The target is a bacterial Trm112 family protein.

Target sequence: MERVDPELVEILVCPKTRENVELASVEIVEKINQAISAKRIRNVDDQPVTEALQDGLIRDDGKIIYPIRDCIPVMLIGEGIPMDQLD

Starting minibinder sequence: SSKRFSKAEKKAKKKELDELIKQLKEKAKKGSKLAKQGLRMAKVQRKNFDKYEEGYEVIAETLRKILNQ

Predicted structure:
Amino acid sequence: MERVDPELVEILVCPKTRENVELASVEIVEKINQAISAKRIRNVDDQPVTEALQDGLIRDDGKIIYPIRDCIPVMLIGEGIPMDQLD
Amino acid sequence: SSKRFSKAEKKAKKKELDELIKQLKEKAKKGSKLAKQGLRMAKVQRKNFDKYEEGYEVIAETLRKILNQ
């Protein structure tokens, strides 16, 4: 049962804007993973996102989600996933 | 807007990050779960430094906060 520590989430901020992030809901993660499976998701670096997310860290404005893989928050600006791709 | 680091700045920042990794390892060995997760994040940042140098300072600040917990 290896999940990201809530204390870590409280400390993390967006590496681009310094805005707070929070763990995304299960519904958001499932929605993104469905779109990833359909090959419709690209990250900020314009690279295809092909690996499903374990969890995600959604920025307070709801516009970017950073993946968590193997309980590791991937806090790299280019790995952020623009949420407007789910519309 | 952030500016890319010079070659000398990259070398210094990589060394700084290696030092943070060392300190996080020591706290993780002492049982800090937060340091263990911070260590894994720091290794990802280090591995990808040449590609994703923008945002380094924000992540480095986060890692220092973890060390001060």

All structures here are computed models, so every effect on binding is a prediction and not a measurement.

What happens when the starting binder takes p.Arg40Ala and p.Glu61Ala together?

Predicted affinity is about the same, and the starting design remains the current lead. In binder helix 2, Ala40 still rests against the target's Ile72 but lacks arginine's hydrogen bond to the Asp70 backbone. In helix 4, Ala61 gives up the salt bridge to the target's Arg18. Neither polar link appears essential in this setting.

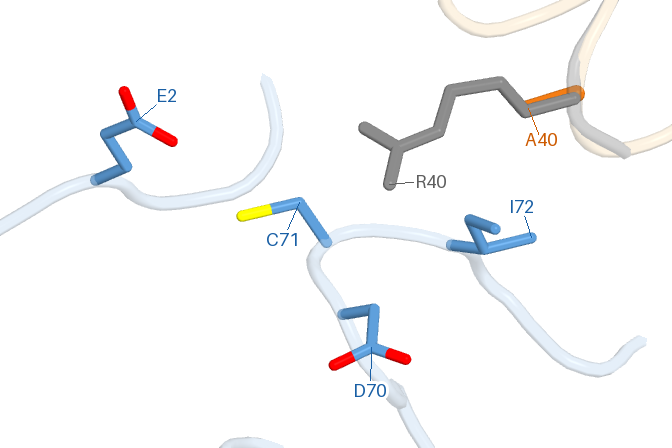
The p.Arg40Ala swap beside target Glu2, Asp70, Cys71 and Ile72, with the old side chain gray, the new one orange and target residues blue. Only one of the repeated predictions is pictured each time, with dashes for its possible hydrogen bonds; a bond that most other predictions lack is treated as absent in the text.

How does a variant carrying p.Leu34Arg and p.Asn48Ile fare?

Predicted binding is much weaker, so both swaps are dropped. Leu34 in helix 2 lies against the target's Glu7 and Leu8; arginine keeps the Leu8 contact and forms a salt bridge with Glu7. Loop residue 48 still meets the target's Leu76 as isoleucine, although the binder's Val44 no longer does. A charge beside nonpolar Leu8 may be costly, but either swap could be responsible.

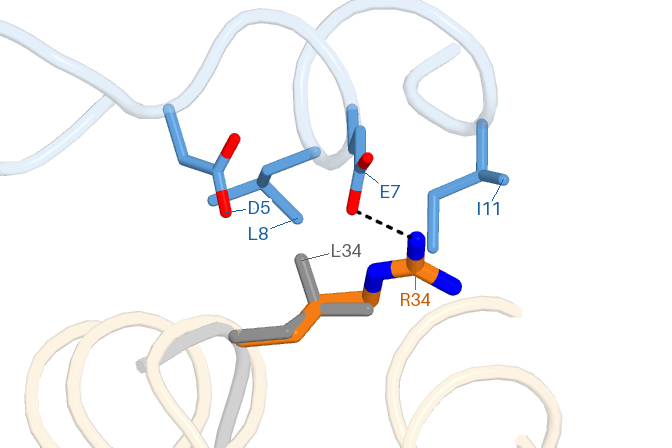
The p.Leu34Arg swap near target Asp5, Glu7, Leu8 and Ile11.

What comes of pairing p.Asn48Thr with p.Ile59Glu?

The predicted effect is neutral, and the current lead stands. Thr48 only grazes the target's Leu76, which also loses its contact with the binder's Val44. In helix 4, Ile59 sits against the target's Pro15 and Met75, whereas glutamate just brushes Met75. The thinner packing carries no evident cost, suggesting that these contacts contribute little here.

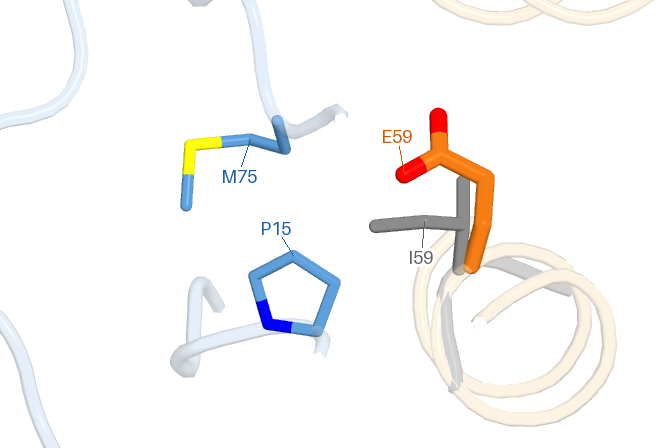
The p.Ile59Glu swap with target Pro15 and Met75.

Does p.Glu57Asp make a difference?

Predicted binding is essentially unchanged, and the swap is not kept. This helix 4 position has no stable contact with the target as either acid, which may be why shortening it matters little. Elsewhere, the binder's Ile66 picks up the target's Ile11, while the binder's Val44 lets go of Leu76.

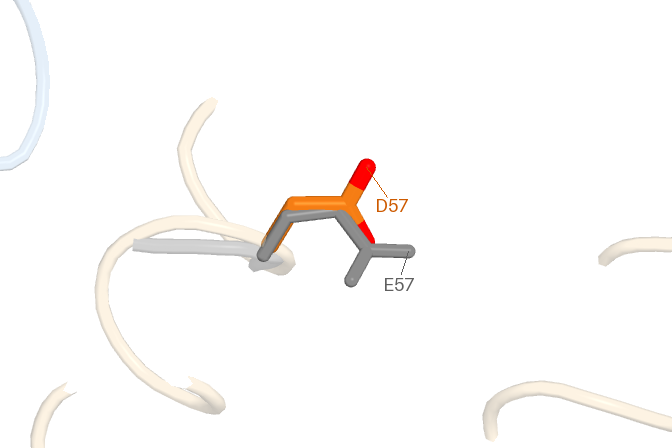
The p.Glu57Asp swap, with no target residue near enough to be drawn.

What does p.Gly55Val do?

Predicted affinity is higher, and this variant becomes the current lead. Glycine, in the loop before helix 4, hardly reaches the target's Pro15 and Ile77, but valine settles against both. Its small, branched side chain probably fills a nonpolar space that glycine leaves open.

The wider interface shifts too, which may contribute. The binder's Lys51 gains packing with the target's Leu76 and a salt bridge to Glu79, and the binder's Thr62 meets Ile11. Meanwhile, the binder's Met41 leaves the target's Met75, and its Val44 and Asn48 leave Leu76.

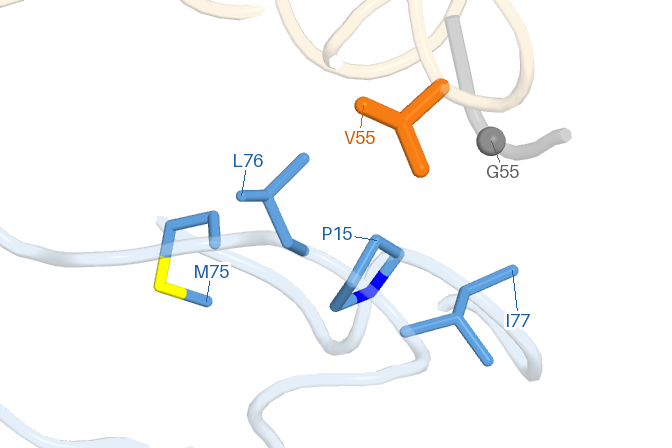
The p.Gly55Val swap among target Pro15, Met75, Leu76 and Ile77.

With Val55 in place, how does p.Lys33Arg compare?

It leaves predicted affinity about level and is not carried forward. Lys33 in helix 2 makes only glancing contact with the target's Asp5, while arginine forms a salt bridge with it. Charged groups must shed water to pair up, which may cancel the benefit.

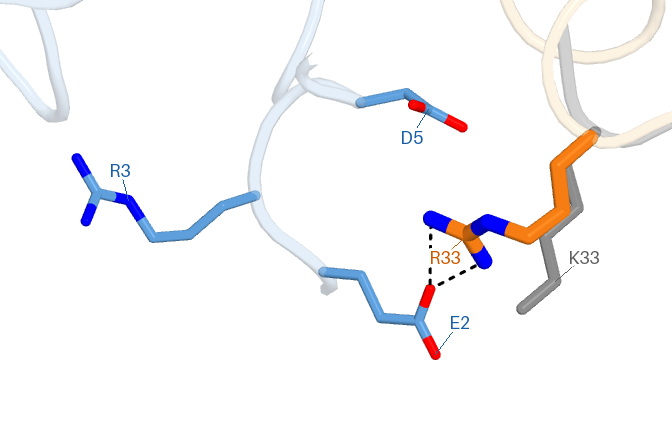
The p.Lys33Arg swap alongside target Glu2, Arg3 and Asp5.

What is the effect of p.Val55Phe?

The predicted effect is negative, so valine stays. Phenylalanine retains the target's Pro15 and Ile77 and also reaches Lys16. The binder's Val44 regains Leu76, and its Gln45 hydrogen bonds to the target backbone at Val74 and Met75. However, the binder's Met41 loses the target's Leu8, and Lys51 loses both Leu76 and Glu79. The large ring seems to shift how the binder sits, giving a poorer fit despite the new contacts.

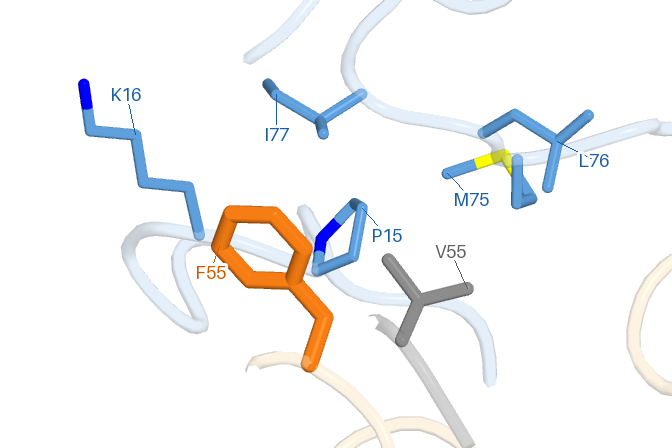
The p.Val55Phe swap with target Pro15, Lys16, Met75, Leu76 and Ile77.

How does the current lead respond to p.Arg40Gln?

Predicted affinity is far lower, and the swap is discarded. Glutamine stays against the target's Ile72 but loses the hydrogen bond to the Asp70 backbone. The binder's Lys51 also parts from the target's Leu76 and Glu79, and its Thr62 from Ile11. Since the earlier alanine variant lacks the same hydrogen bond at no apparent cost, these wider losses may matter more.

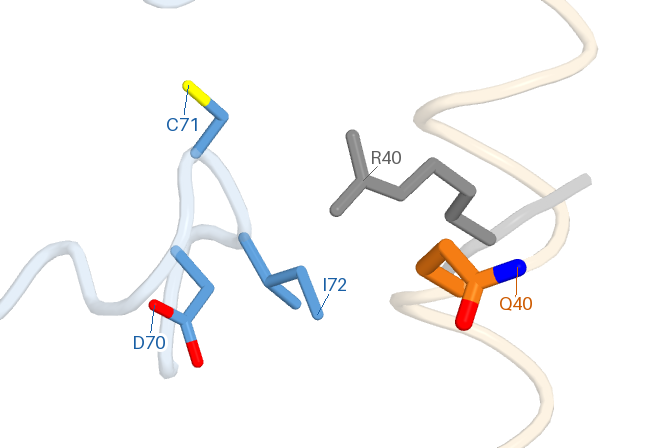
The p.Arg40Gln swap next to target Asp70, Cys71 and Ile72.

What if p.Glu57Asp comes together with p.Ala60Met?

Predicted binding is stronger, and both helix 4 swaps join Val55 in the current lead. Asp57 comes faintly into contact with the target's Arg18, where glutamate has no steady partner. Position 60 has no lasting target contact as alanine or methionine, though its neighbor Ile59 now lies against the target's Met75.

These contacts do not clearly explain the gain. The neutral result for p.Glu57Asp alone hints at a role for Met60 or the combination, but that variant lacks Val55, so the credit stays unassigned.

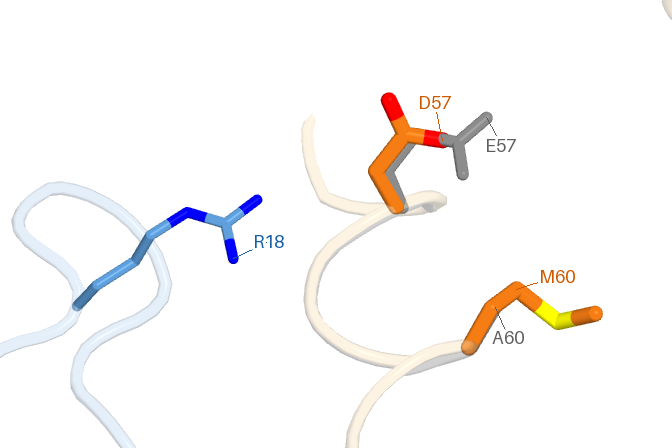
The p.Glu57Asp and p.Ala60Met swaps with target Arg18.

Does p.Ile66Val change anything?

Predicted affinity holds roughly steady, and the current lead keeps isoleucine. Near the end of helix 4, Ile66 presses against the target's Leu8, while the shorter valine only skims Leu8 and Ile11. This position apparently tolerates a small loss of nonpolar bulk.

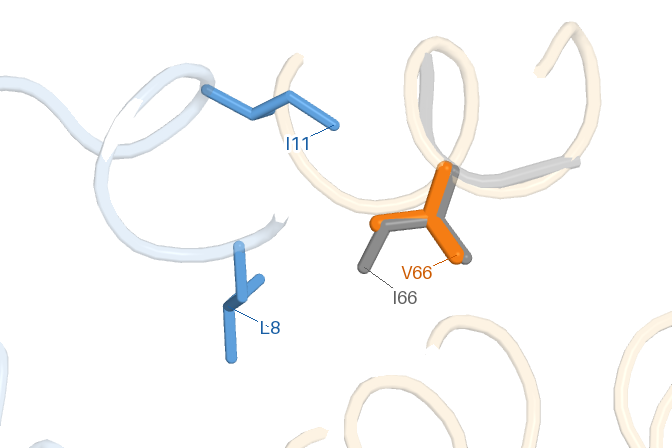
The p.Ile66Val swap beside target Leu8 and Ile11.

What follows from p.Glu61Asp?

There is no clear predicted effect, so the swap is left out. Aspartate is shorter than glutamate but makes the same salt bridge from helix 4 to the target's Arg18. Together with the earlier alanine variant, this suggests that position 61 is permissive.

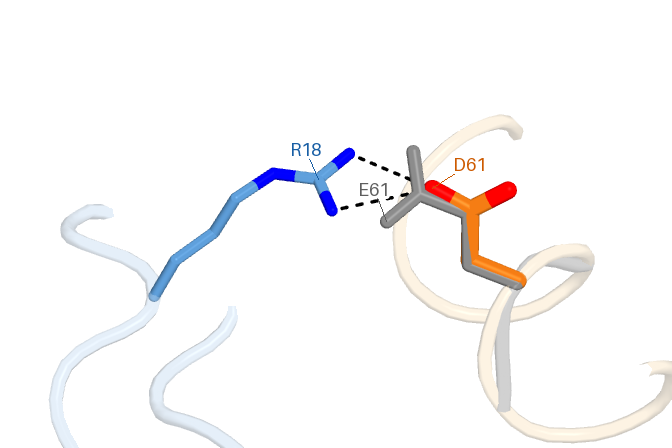
The p.Glu61Asp swap and target Arg18.

How does the charge reversal p.Lys65Glu turn out?

Predicted binding is neither stronger nor weaker, and lysine is retained. Both side chains lean from helix 4 onto the target's Ile11, although the binder's Ile59 loses Met75 in this variant. The Ile11 contact probably uses the carbon stem that lysine and glutamate both offer, making the terminal charge secondary.

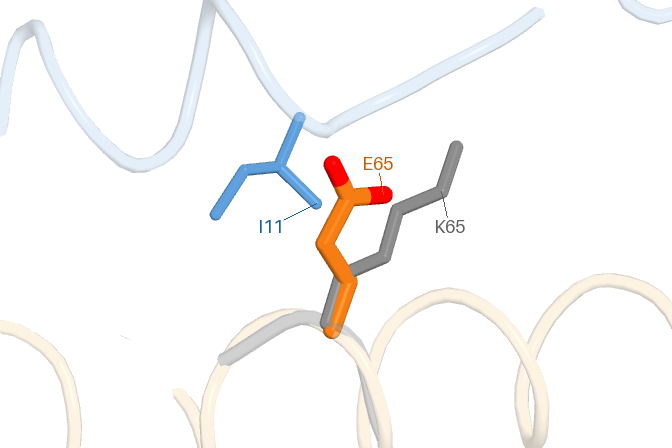
The p.Lys65Glu swap next to target Ile11.

What happens with p.Val58Glu?

Predicted affinity is lower, and the current lead is unchanged. Like valine, glutamate at this helix 4 position contacts the target's Pro15 and Arg18, and it adds a salt bridge to Arg18. The binder's Ile59 loses Met75, but that also occurs in the neutral p.Lys65Glu variant. A likelier explanation is that placing a carboxylate against nonpolar Pro15 costs more than the salt bridge returns.

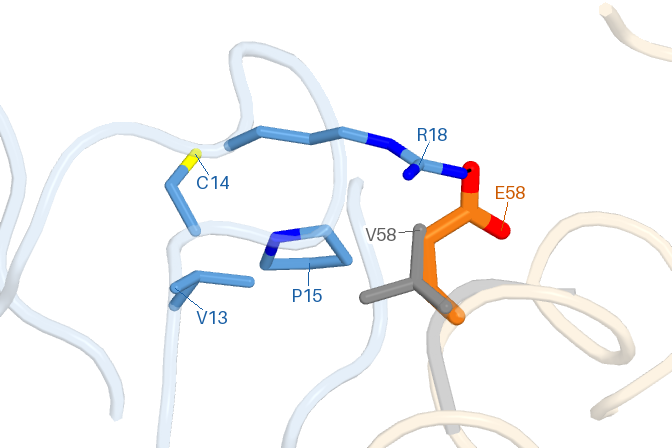
The p.Val58Glu swap near target Val13, Cys14, Pro15 and Arg18.

Where do p.Gln37Asn and p.Gln69Asn together leave the binder?

Their predicted effect is negative, and neither is kept. Gln37 in helix 2 fits against the target's Val4, Asp5 and Leu8 and hydrogen bonds to the Asp5 backbone. Asparagine still makes a hydrogen bond with Asp5, but loses the backbone link and the packing. At the binder's tip, Asn69 scarcely reaches the target's Ile11, on which glutamine rests, and the binder's Thr62 loses Ile11 too. Shorter reach is a plausible cause at either site.

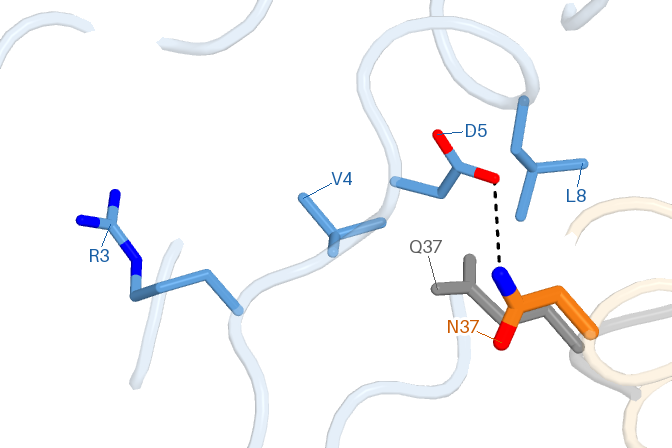
The p.Gln37Asn swap with target Arg3, Val4, Asp5 and Leu8.

And what about p.Gln37Tyr?

This variant has weaker predicted binding, so glutamine stays. Tyrosine touches the target's Asp5 and Leu8 but gives up Val4 and the backbone hydrogen bond. The binder's Ile59 and Thr62 also lose the target's Met75 and Ile11, respectively. This lone swap shows that position 37 matters in the models, probably because a rigid ring cannot reproduce the fit of a flexible amide.

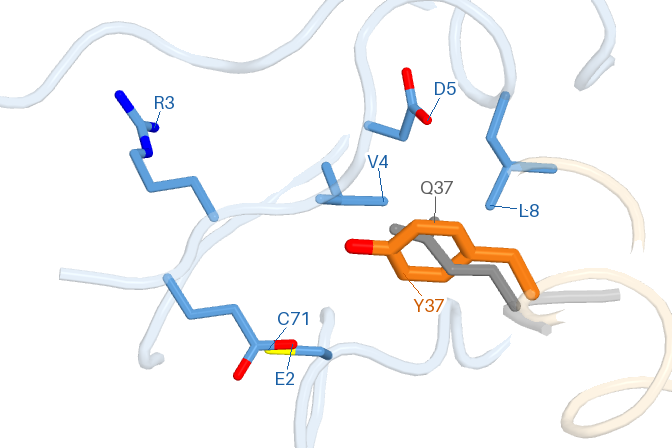
The p.Gln37Tyr swap among target Glu2, Arg3, Val4, Asp5, Leu8 and Cys71.

How does p.Arg40Tyr compare with the current lead?

It comes out lower in predicted affinity and is set aside. In the current lead, Arg40 contacts the target's Ile72 without the earlier Asp70 hydrogen bond, and tyrosine meets Ile72 as well. The contacts do not account for the drop.

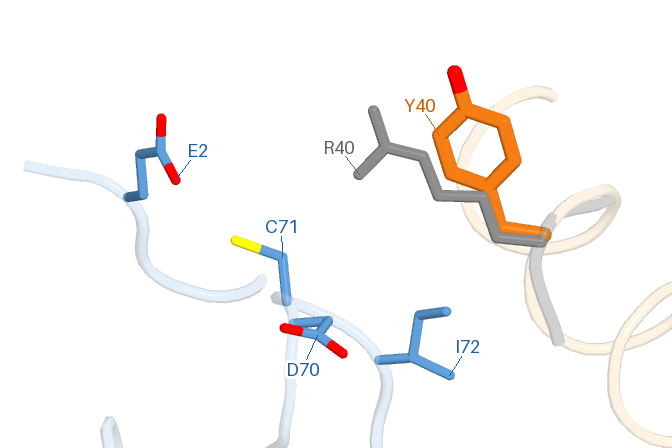
The p.Arg40Tyr swap beside target Glu2, Asp70, Cys71 and Ile72.

What results from p.Val55Asp?

The predicted effect is strongly negative, and valine remains. Aspartate keeps the target's Ile77, hydrogen bonds to its backbone and reaches Leu76, but abandons Pro15. Elsewhere, the binder's Met41 and Ile66 gain the target's Met75 and Ile11, and its Tyr52 hydrogen bonds to Glu79. The binder's Gln37, Lys51 and Thr62 lose their respective packing with the target's Asp5, Leu76 and Ile11. Alongside glycine and phenylalanine, this points to a site suited to a modestly sized nonpolar group.

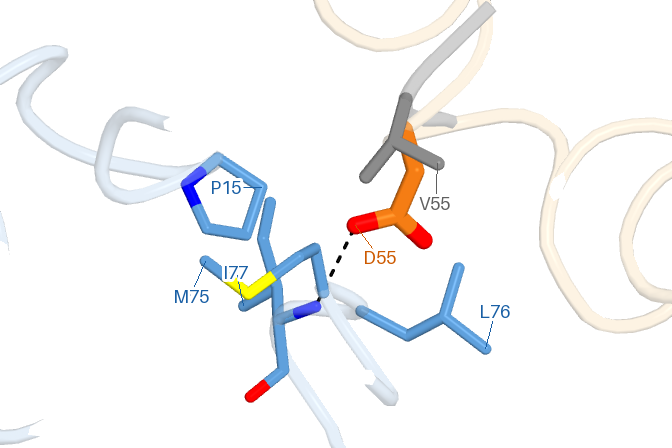
The p.Val55Asp swap with target Pro15, Met75, Leu76 and Ile77.

What does combining p.Gln37Leu and p.Tyr52Phe do?

Predicted binding becomes far weaker, and the pair is dropped. Leu37 retains only the target's Leu8, losing Val4, Asp5 and the backbone hydrogen bond. In helix 3, Phe52 rests on the target's Leu76 just as tyrosine does. The binder's Leu34 and Met41 also lose the target's Ile11 and Leu12, respectively. The other variants at position 37 make it the likelier cause, though the two swaps are not separated.

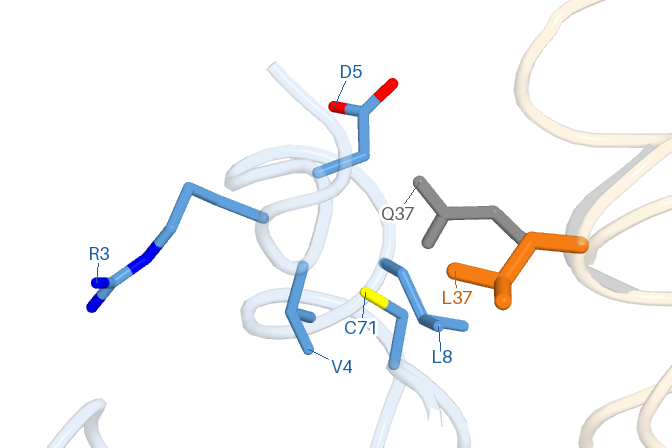
The p.Gln37Leu swap near target Arg3, Val4, Asp5, Leu8 and Cys71.

How does p.Leu34Phe fare?

Predicted affinity is much lower, so leucine is retained. Both side chains contact the target's Glu7, Leu8 and Ile11. With phenylalanine, however, the binder's Met41 loses the target's Leu12 and its Gln69 loses Ile11, while its Ile66 gains Ile11. The bulkier ring may disturb the surrounding fit, which suggests that being nonpolar is not enough here.

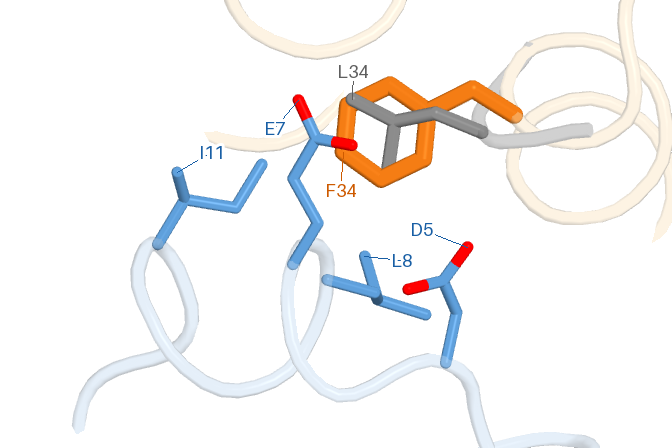
The p.Leu34Phe swap alongside target Asp5, Glu7, Leu8 and Ile11.

Which design comes out best overall?

It is the current lead, carrying p.Gly55Val, p.Glu57Asp and p.Ala60Met. Its predicted binding is stronger than that of the starting design, and its interface is modeled with confidence.

Final sequence: SSKRFSKAEKKAKKKELDELIKQLKEKAKKGSKLAKQGLRMAKVQRKNFDKYEEVYDVIMETLRKILNQ

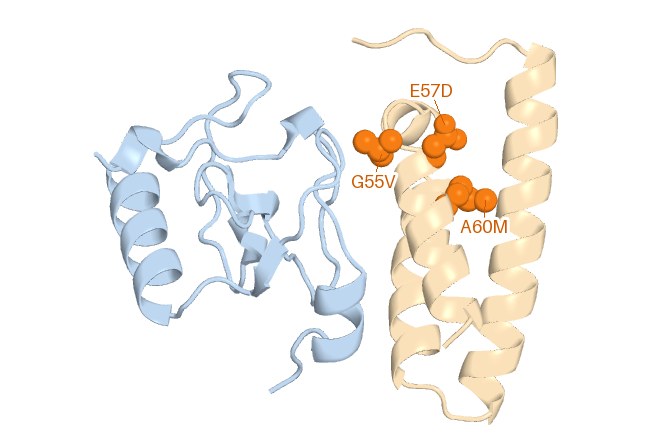
The whole final complex, with the target pale blue, the binder pale orange and the side chains that differ from the start as orange spheres.

What does this target want from a binder?

The predictions favor closely fitted nonpolar side chains on two target patches. Around the target's Pro15 and Ile77, they favor valine at binder position 55 over glycine, phenylalanine or aspartate, and valine at 58 over glutamate. Around the target's Leu8 and Ile11, they favor leucine at binder position 34 and glutamine at 37, which combines packing with a hydrogen bond to the target's Asp5 backbone.

Against the target's Ile72, arginine at binder position 40 is preferred to glutamine or tyrosine, although alanine is tolerated in one paired variant. The binder's Asp57 and Met60 are favored together, for unclear reasons. Its Met41 and Lys51 also take part in the modeled interface but are never varied, while positions 33, 61, 65 and 66 tolerate the swaps tried.

The predictions argue against aromatic rings at binder positions 34, 37, 40 and 55, against acids at 55 and 58, and against giving up Gln37. They also give little reason to pursue a salt bridge for its own sake: the variants that add one at 33, 34 or 58 all have similar or lower predicted affinity.